Designing a minibinder against a fungal DUF7709 domain-containing protein

Our target was a DUF7709 domain-containing protein from fungi.

Target sequence: MSSLASVNNKIAGGGQSFPEIALADGSKVQTGTVGALLHNIRQYDELSDDAVAEREQLEKDMELAIPTLVKVGFFDLFGSDEWLAGASKGRRFLGQKAKDMGV

Starting binder sequence: SSKVEEIKKALVEKAKEIMKNGGPNIDPVLIRMIKILKKKNLDRDDRFEILEYIYDYFKELVKQ

This is the structural model for those sequences.
């Protein structure tokens, strides 16, 4: 299981990393999370049917983002059912998992 | 619509500023987008269009 930081840093380029920032209530959020999620959704949608291990890893990585997305208000803008409404397998996974978590 | 295009333009200008100052950290752009979209009463398709546009813009910048 990768940390959220390591998941997000895959899209930072050239060995760069995304910092954490603090919210007003003292909690911390990992930056880069929305961009990494959108990248992972596209990767998920492009996987062949037999790429089982890769699919499972992307599912874990996408699920790892959900608490941070809740903290920043992402699901207030795009509700779980809105993610489910389209044909994208990755968007549908995200929406269903968030819905299962009560988001 | 012209409202969607105005929002895209504003977010692209913010993205350019962030790239000059801090590299590929897209989250400040996306947080600002969330705040703007919550205030504008855009429908779902427009909100997804803006999200995907800004992601594609940032993705191309990072590849360079």
């Amino acid at each position: 299981m990768s940390s959220l930081a390591s998941v997000n840093n895959k899209i930072a380029g050239g060995g760069q990393s995304f910092p954490e920032i603090a919210l007003a209530d003292g909690s911390k959020v990992q930056t880069g999370t929305v961009g990494a999620l959108l990248h992972n959704i596209r990767q998920y949608d492009e996987l062949s049917d037999d790429a089982v291990a890769e699919r499972e890893q992307l599912e874990k990585d996408m699920e790892l983002a959900i608490p941070t997305l809740v903290k920043v208000g992402f699901f207030d803008l795009f509700g779980s059912d809105e993610w489910l409404a389209g044909a994208s397998k990755g968007r549908r996974f995200l929406g269903q998992k968030a819905k299962d978590m009560g988001v | 619509s012209s409202k969607v295009e105005e929002i895209k333009k504003a977010l692209v200008e913010k993205a350019k500023e962030i790239m000059k100052n801090g590299g590929p950290n897209i989250d400040p752009v996306l947080i600002r987008m969330i705040k703007i979209l919550k205030k504008k009463n855009l429908d779902r398709d427009d909100r997804f269009e803006i999200l995907e546009y800004i992601y594609d813009y940032f993705k191309e910048l990072v590849k360079q």

All the structures and effects described here were computed, and none was measured in an experiment.

We began with Val62Ile, in the binder's third helix, where the valine had no lasting contact with the target. The predicted consequence for complex formation was essentially no difference. Isoleucine found no steady partner either, so its extra carbon probably had nothing to act on, and we kept the starting design.

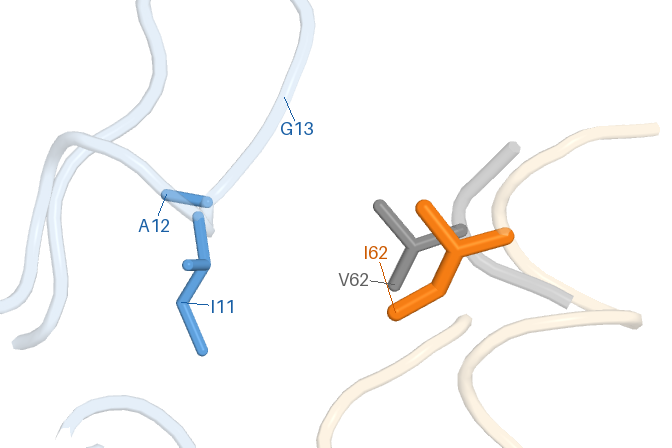
Val62Ile, with the old side chain in gray, the new one in orange, and target residues Ile11, Ala12 and Gly13 in blue. Only one of the repeated predictions is pictured each time, with dashes for its possible hydrogen bonds; the text goes by what most predictions agree on, which may be fewer bonds.

Next came Ile26Val + Phe48Trp + Tyr55Leu. Ile26, in the second helix, only grazed target Gly35. In the third helix, Phe48 lay against target Phe78, Glu82, Trp83 and Arg91, while Tyr55 touched target Gly35, Leu38, His39 and Arg42 and hydrogen-bonded to the His39 backbone. This mutant was predicted to underperform the starting design, and it had no reliable placement on the target. Losing the broad tyrosine ring may have mattered, but the replacements could not be judged separately.

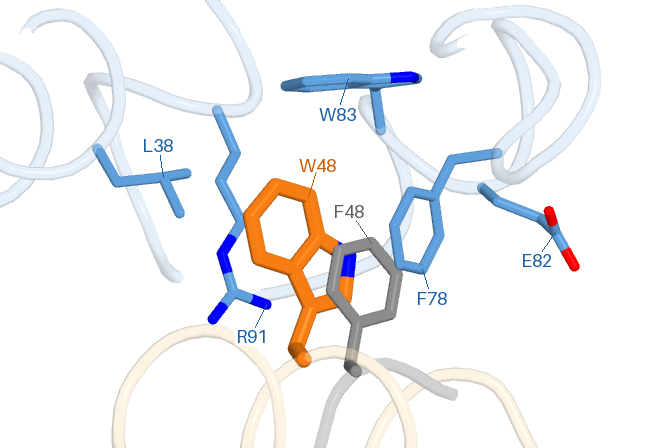
Phe48Trp, shown with target Leu38, Phe78, Glu82, Trp83 and Arg91.

Glu52Asp shortened a third-helix side chain that formed salt bridges with target Arg42 and Arg91. Predicted binding improved. The aspartate kept the bridge to Arg91, and although binder Tyr55 lost some packing, binder Asn25 gained a hydrogen bond to target Thr31, and binder Asp27 gained packing and a backbone hydrogen bond at target Val34. Perhaps the shorter acid let the whole binder settle differently. This became the best design so far.

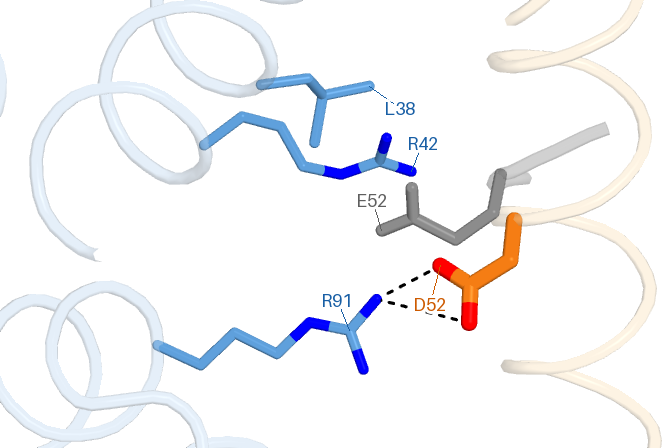
Glu52Asp, shown with target Leu38, Arg42 and Arg91.

In Lys38Tyr + Arg44His, we replaced a second-helix lysine that formed a salt bridge with target Asp76, and a third-helix arginine that rested on target Glu82. According to the model, the pair likely weakened binding a great deal. Histidine still touched Glu82, but tyrosine lay on target Leu77, and binder Leu37 lost its contact there. Removing positive charges beside target acids was a plausible cause.

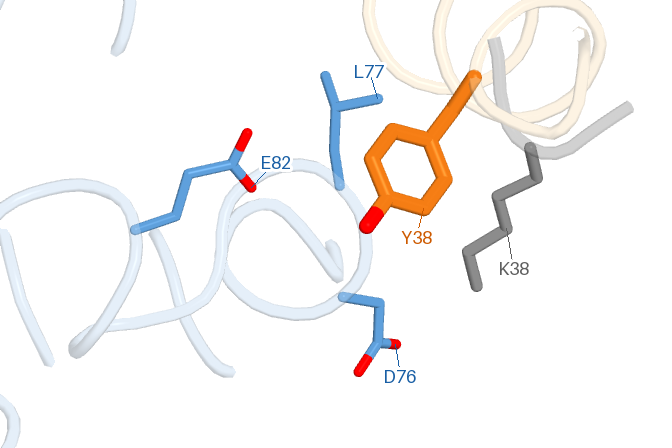
Lys38Tyr near target Asp76, Leu77 and Glu82, with the old binder laid onto the new pose.

Leu37Pro + Leu51Phe changed Leu37, which met target Leu77 from the second helix, and Leu51, which reached target Leu38, Phe74 and Phe78 from the third. Placed in the best design so far, they shifted predicted binding very unfavorably, leaving no dependable model of the complex. Proline tends to disrupt a helix, and phenylalanine may have crowded the hydrophobic patch. Either could have been responsible.

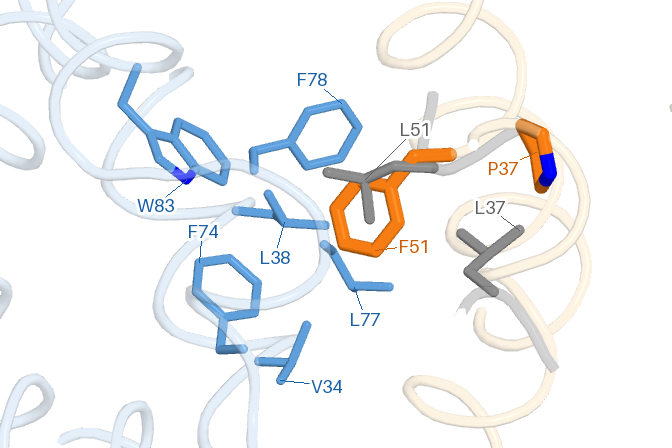
Leu51Phe and Leu37Pro, shown with target Val34, Leu38, Phe74, Leu77, Phe78 and Trp83.

Then we had Asp27Tyr + Arg47Trp. Asp27, early in the second helix, hydrogen-bonded to the target backbone from Gly32 through Gly35. Arg47, in the third helix, touched target Leu77 and Phe78, hydrogen-bonded to the Leu77 backbone and formed a salt bridge with target Glu82. With both replacements in place, the target was predicted to be engaged far worse, and the binding position was uncertain. A carboxylate suits the exposed backbone NH groups at the start of a target helix, and a positive charge suits Glu82, so the aromatic rings probably gave up useful chemistry.

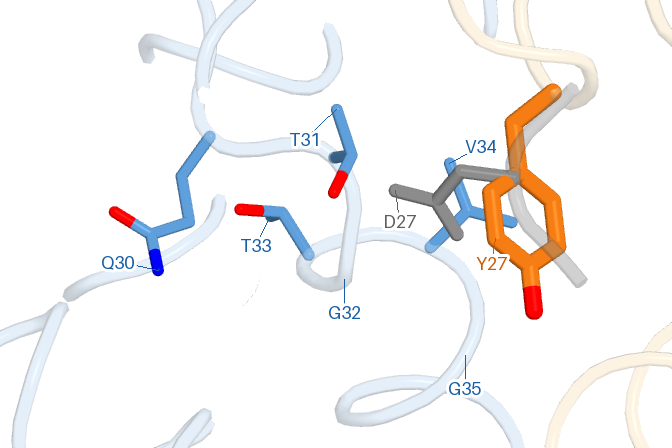
Asp27Tyr beside the target stretch from Gln30 to Gly35.

Tyr55Met stood alone, replacing a ring that now lay against target Leu38 and Arg42. The computed consequence was a large loss in binding. Methionine reached only Leu38, and binder Phe48 lost touch with target Glu82. A flat ring can cover both a leucine and an arginine side chain, which the slender methionine apparently could not.

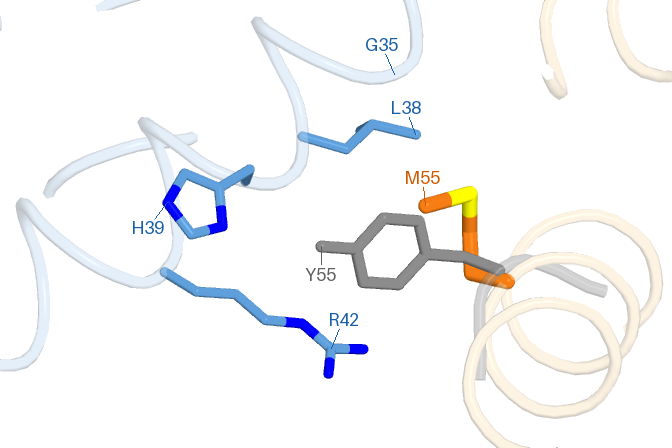
Tyr55Met, shown with target Gly35, Leu38, His39 and Arg42.

Leu37Tyr put a larger side chain where the binder's leucine touched target Leu77. In the prediction, this mutant fell far short of the best design so far. Tyrosine still touched Leu77, and some contacts appeared elsewhere, but binder Lys38 lost its salt bridge to target Asp76 and binder Met33 left target Phe78. The bulkier ring may have pushed its neighbors out of position.

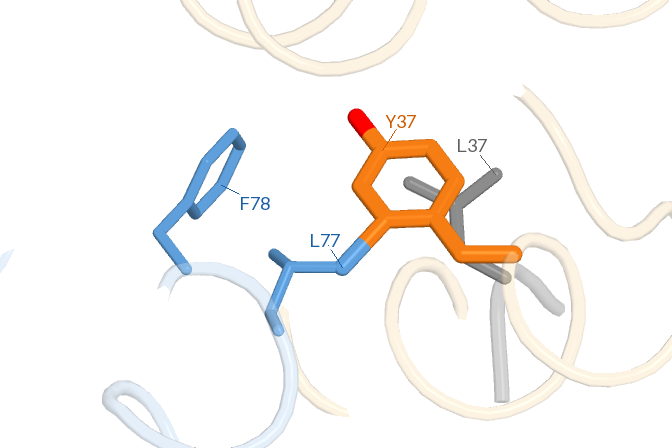
Leu37Tyr, shown with target Leu77 and Phe78.

Pro24Val + Tyr55Lys combined a binder loop position that just brushed target Phe18 with the tyrosine over target Leu38 and Arg42. Predicted binding worsened sharply, and no trustworthy arrangement emerged. Lysine removed the ring and brought a positive charge near Arg42, a likely penalty, though losing the proline could also have loosened the loop.

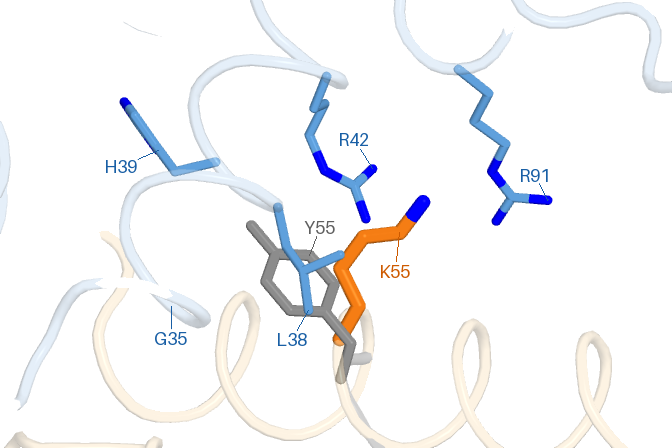
Tyr55Lys, shown with target Gly35, Leu38, His39, Arg42 and Arg91.

Leu51Ile moved the branch point of the side chain that contacted target Leu38, Phe74 and Phe78. From what the model said, this likely diminished binding severely. The complex could not be placed with confidence, so there were no contacts to explain it. Branching nearer the backbone may have fitted poorly among the neighbors present in this design.

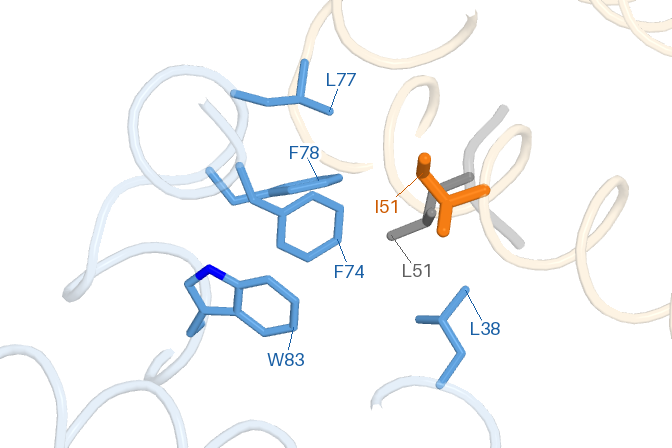
Leu51Ile, shown with target Leu38, Phe74, Leu77, Phe78 and Trp83.

Pro28Leu + Phe48Trp replaced a second-helix proline that had no steady target partner, along with the phenylalanine against target Phe78, Glu82, Trp83 and Arg91. Together they shifted predicted binding favorably. Leucine reached target Ile21, and tryptophan lay against target Phe74, Phe78, Trp83 and Arg91, while binder Leu51 lost touch with target Leu38 and Phe78. Added hydrophobic contact at either site could explain the gain. The earlier mutant containing Trp48 had evidently not ruled out tryptophan. We carried both replacements forward.

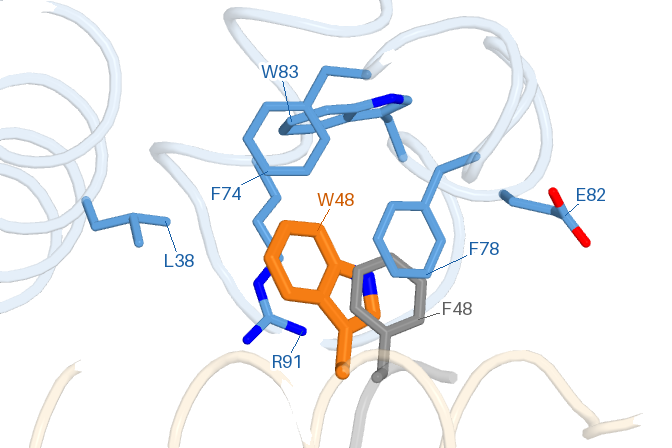
Phe48Trp, shown with target Leu38, Phe74, Phe78, Glu82, Trp83 and Arg91.

Asp56Glu lengthened the third-helix acid that paired with target Arg42. With it in place, the modelled engagement of the target was worse than for the best design so far. The salt bridge survived, while binder Arg44 lost a hydrogen bond to the backbone of target Glu82. The contacts offered no clear explanation, though a longer side chain may cost more to hold still.

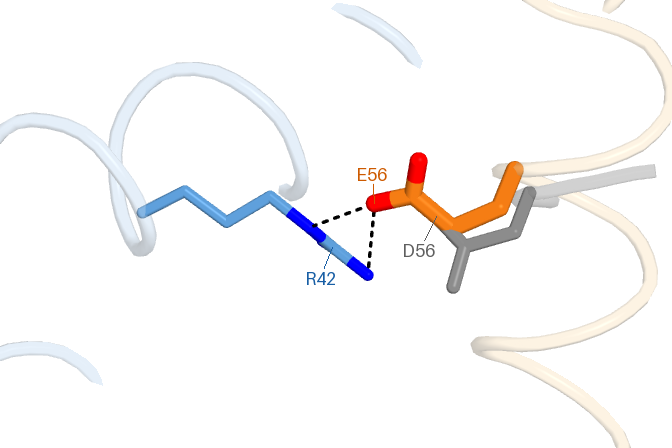
Asp56Glu, shown with target Arg42.

Asp27Glu + Asp56Asn altered both the acid bonded to the backbone of target Gly32 through Gly35 and the acid paired with target Arg42. The predicted result was a large loss. Glutamate kept the backbone bonds, but asparagine offered Arg42 only a hydrogen bond. Binder Asp52, which had regained its bridge to Arg42, lost it, and binder Asn25 lost its bond to target Thr31. Weaker charge pairing, the longer reach at position 27, or both may have been to blame.

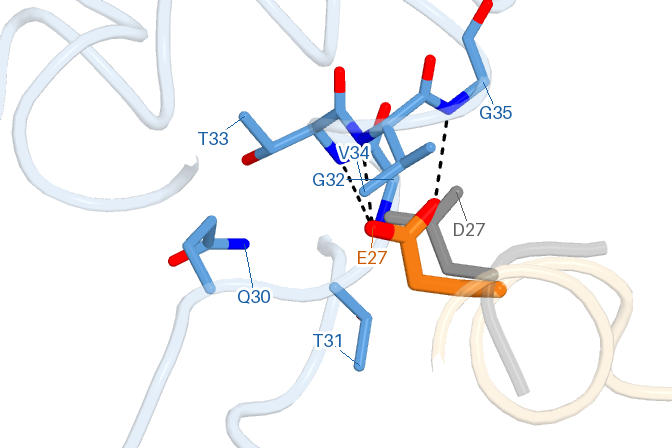
Asp27Glu beside the target stretch from Gln30 to Gly35.

Leu28Tyr + Ile34Phe + Lys38Met all fell in the second helix. Leu28 touched target Ile21, Ile34 nestled against target Val72, Gly73, Phe74 and Leu77, and Lys38 touched Leu77 and paired with target Asp76. This mutant was predicted to perform far below the best design so far, with no convincing bound position. The rings may have been too bulky, and methionine could not form the salt bridge.

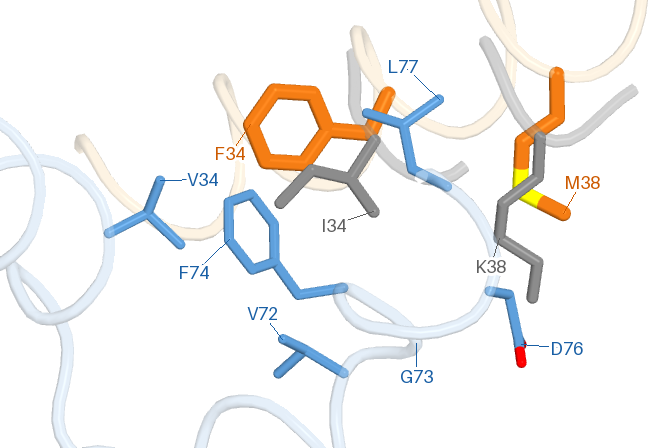
Ile34Phe and Lys38Met, shown with target Val34, Val72, Gly73, Phe74, Asp76 and Leu77.

Asn25Tyr + Arg47Phe + Asp56Glu changed the loop asparagine that touched target Phe18 and hydrogen-bonded to target Thr31, the arginine linking target Leu77, Phe78 and Glu82, and the partner of target Arg42. Computed binding worsened greatly, and the complex was poorly defined. Asp56Glu had already been unfavorable alone, and the rings probably sacrificed polar contacts as well.

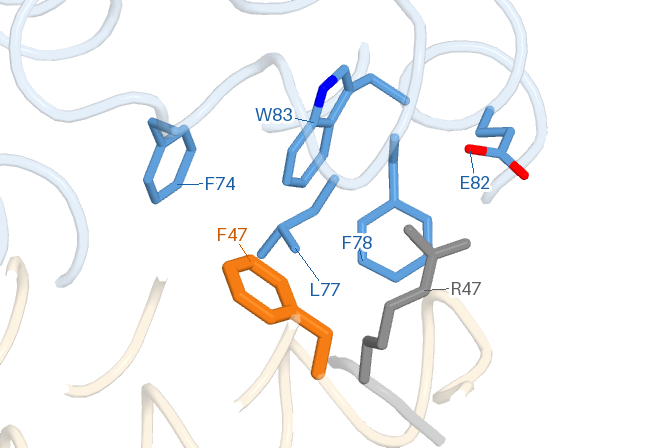
Arg47Phe, shown with target Phe74, Leu77, Phe78, Glu82 and Trp83.

Asn25Val + Trp48Glu replaced that same asparagine and the tryptophan lying against target Phe74, Phe78, Trp83 and Arg91. The model suggested much weaker binding and gave no reliable placement. Despite the nearby Arg91, glutamate was probably a poor match for so aromatic a patch, and a valine side chain could not hydrogen-bond to target Thr31.

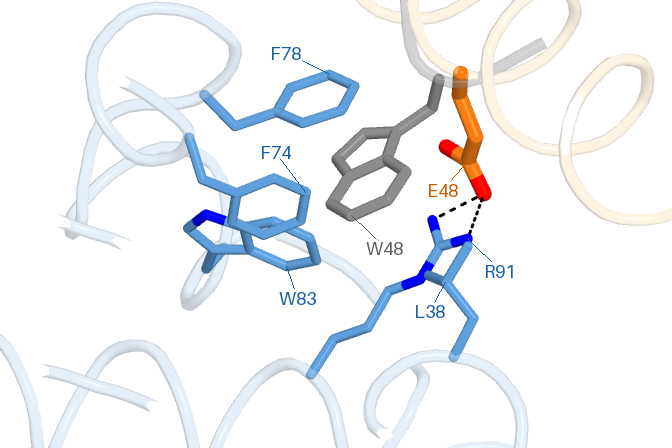
Trp48Glu, shown with target Leu38, Phe74, Phe78, Trp83 and Arg91.

Arg47Lys + Leu51Ile + Phe58Ala all lay in the third helix. Arg47 contacted target Leu77, Phe78 and Glu82, Leu51 now touched only target Phe74, and Phe58 had no lasting target contact. Placed in the best design so far, the set shifted predicted binding favorably, and we kept it. Lysine preserved the arginine's interactions, isoleucine reached target Leu38, Phe74 and Phe78, and alanine remained out of contact. Binder Tyr55 also gained hydrogen bonds to the backbone of target Gly35 and His39. Leu51Ile had fared badly alone, so its fit probably depended on its surroundings, perhaps Trp48 or the accompanying replacements. None could be credited individually.

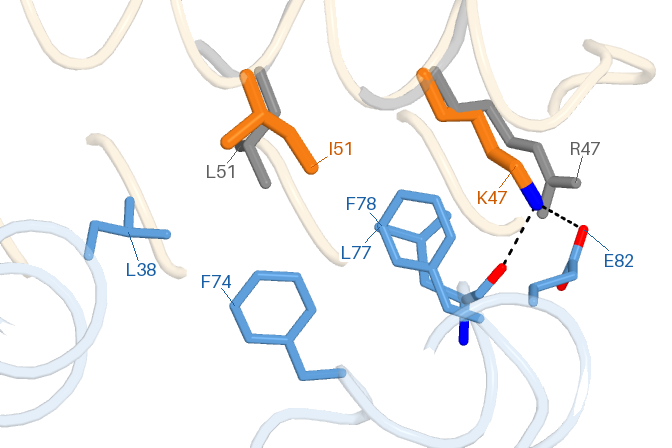
Arg47Lys and Leu51Ile, shown with target Leu38, Phe74, Leu77, Phe78 and Glu82.

That mutant was the best overall, with a confidently modelled interface and far better predicted binding than the start. It carried Pro28Leu + Arg47Lys + Phe48Trp + Leu51Ile + Glu52Asp + Phe58Ala.

Final binder sequence: SSKVEEIKKALVEKAKEIMKNGGPNIDLVLIRMIKILKKKNLDRDDKWEIIDYIYDYAKELVKQ

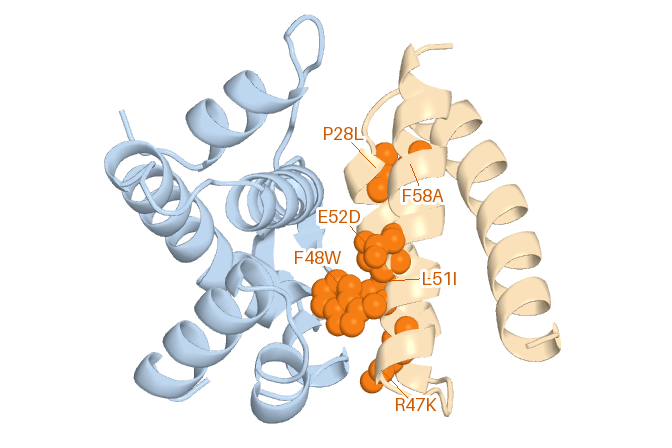
The whole final complex, with the target in pale blue, the binder in pale orange and the side chains that differ from the start as orange spheres.

So what did this target want? The predictions favored a closely fitted hydrophobic center over target Leu38, Phe74, Leu77, Phe78 and Trp83. The binder supplied it with a large aromatic at position 48 and aliphatic side chains at 34, 37 and 51, where the choice between leucine and isoleucine at 51 depended on context. Binder Leu28 added contact with target Ile21, and Tyr55 spanned target Leu38 and Arg42.

Around that center, the predictions favored matched polar groups: binder Asp27 against the target backbone from Gly32 to Gly35, Asn25 beside target Thr31, short acids at 52 and 56 facing target Arg42 and Arg91, and positive side chains at 38 and 47 facing target Asp76 and Glu82. They disfavored removing the ring at 55, enlarging Leu37 to tyrosine and lengthening Asp56. With less certainty, because these changes came in combinations, they also argued against proline at 37, an acid at 48, and trading the binder's salt bridges and hydrogen bonds for hydrophobic bulk.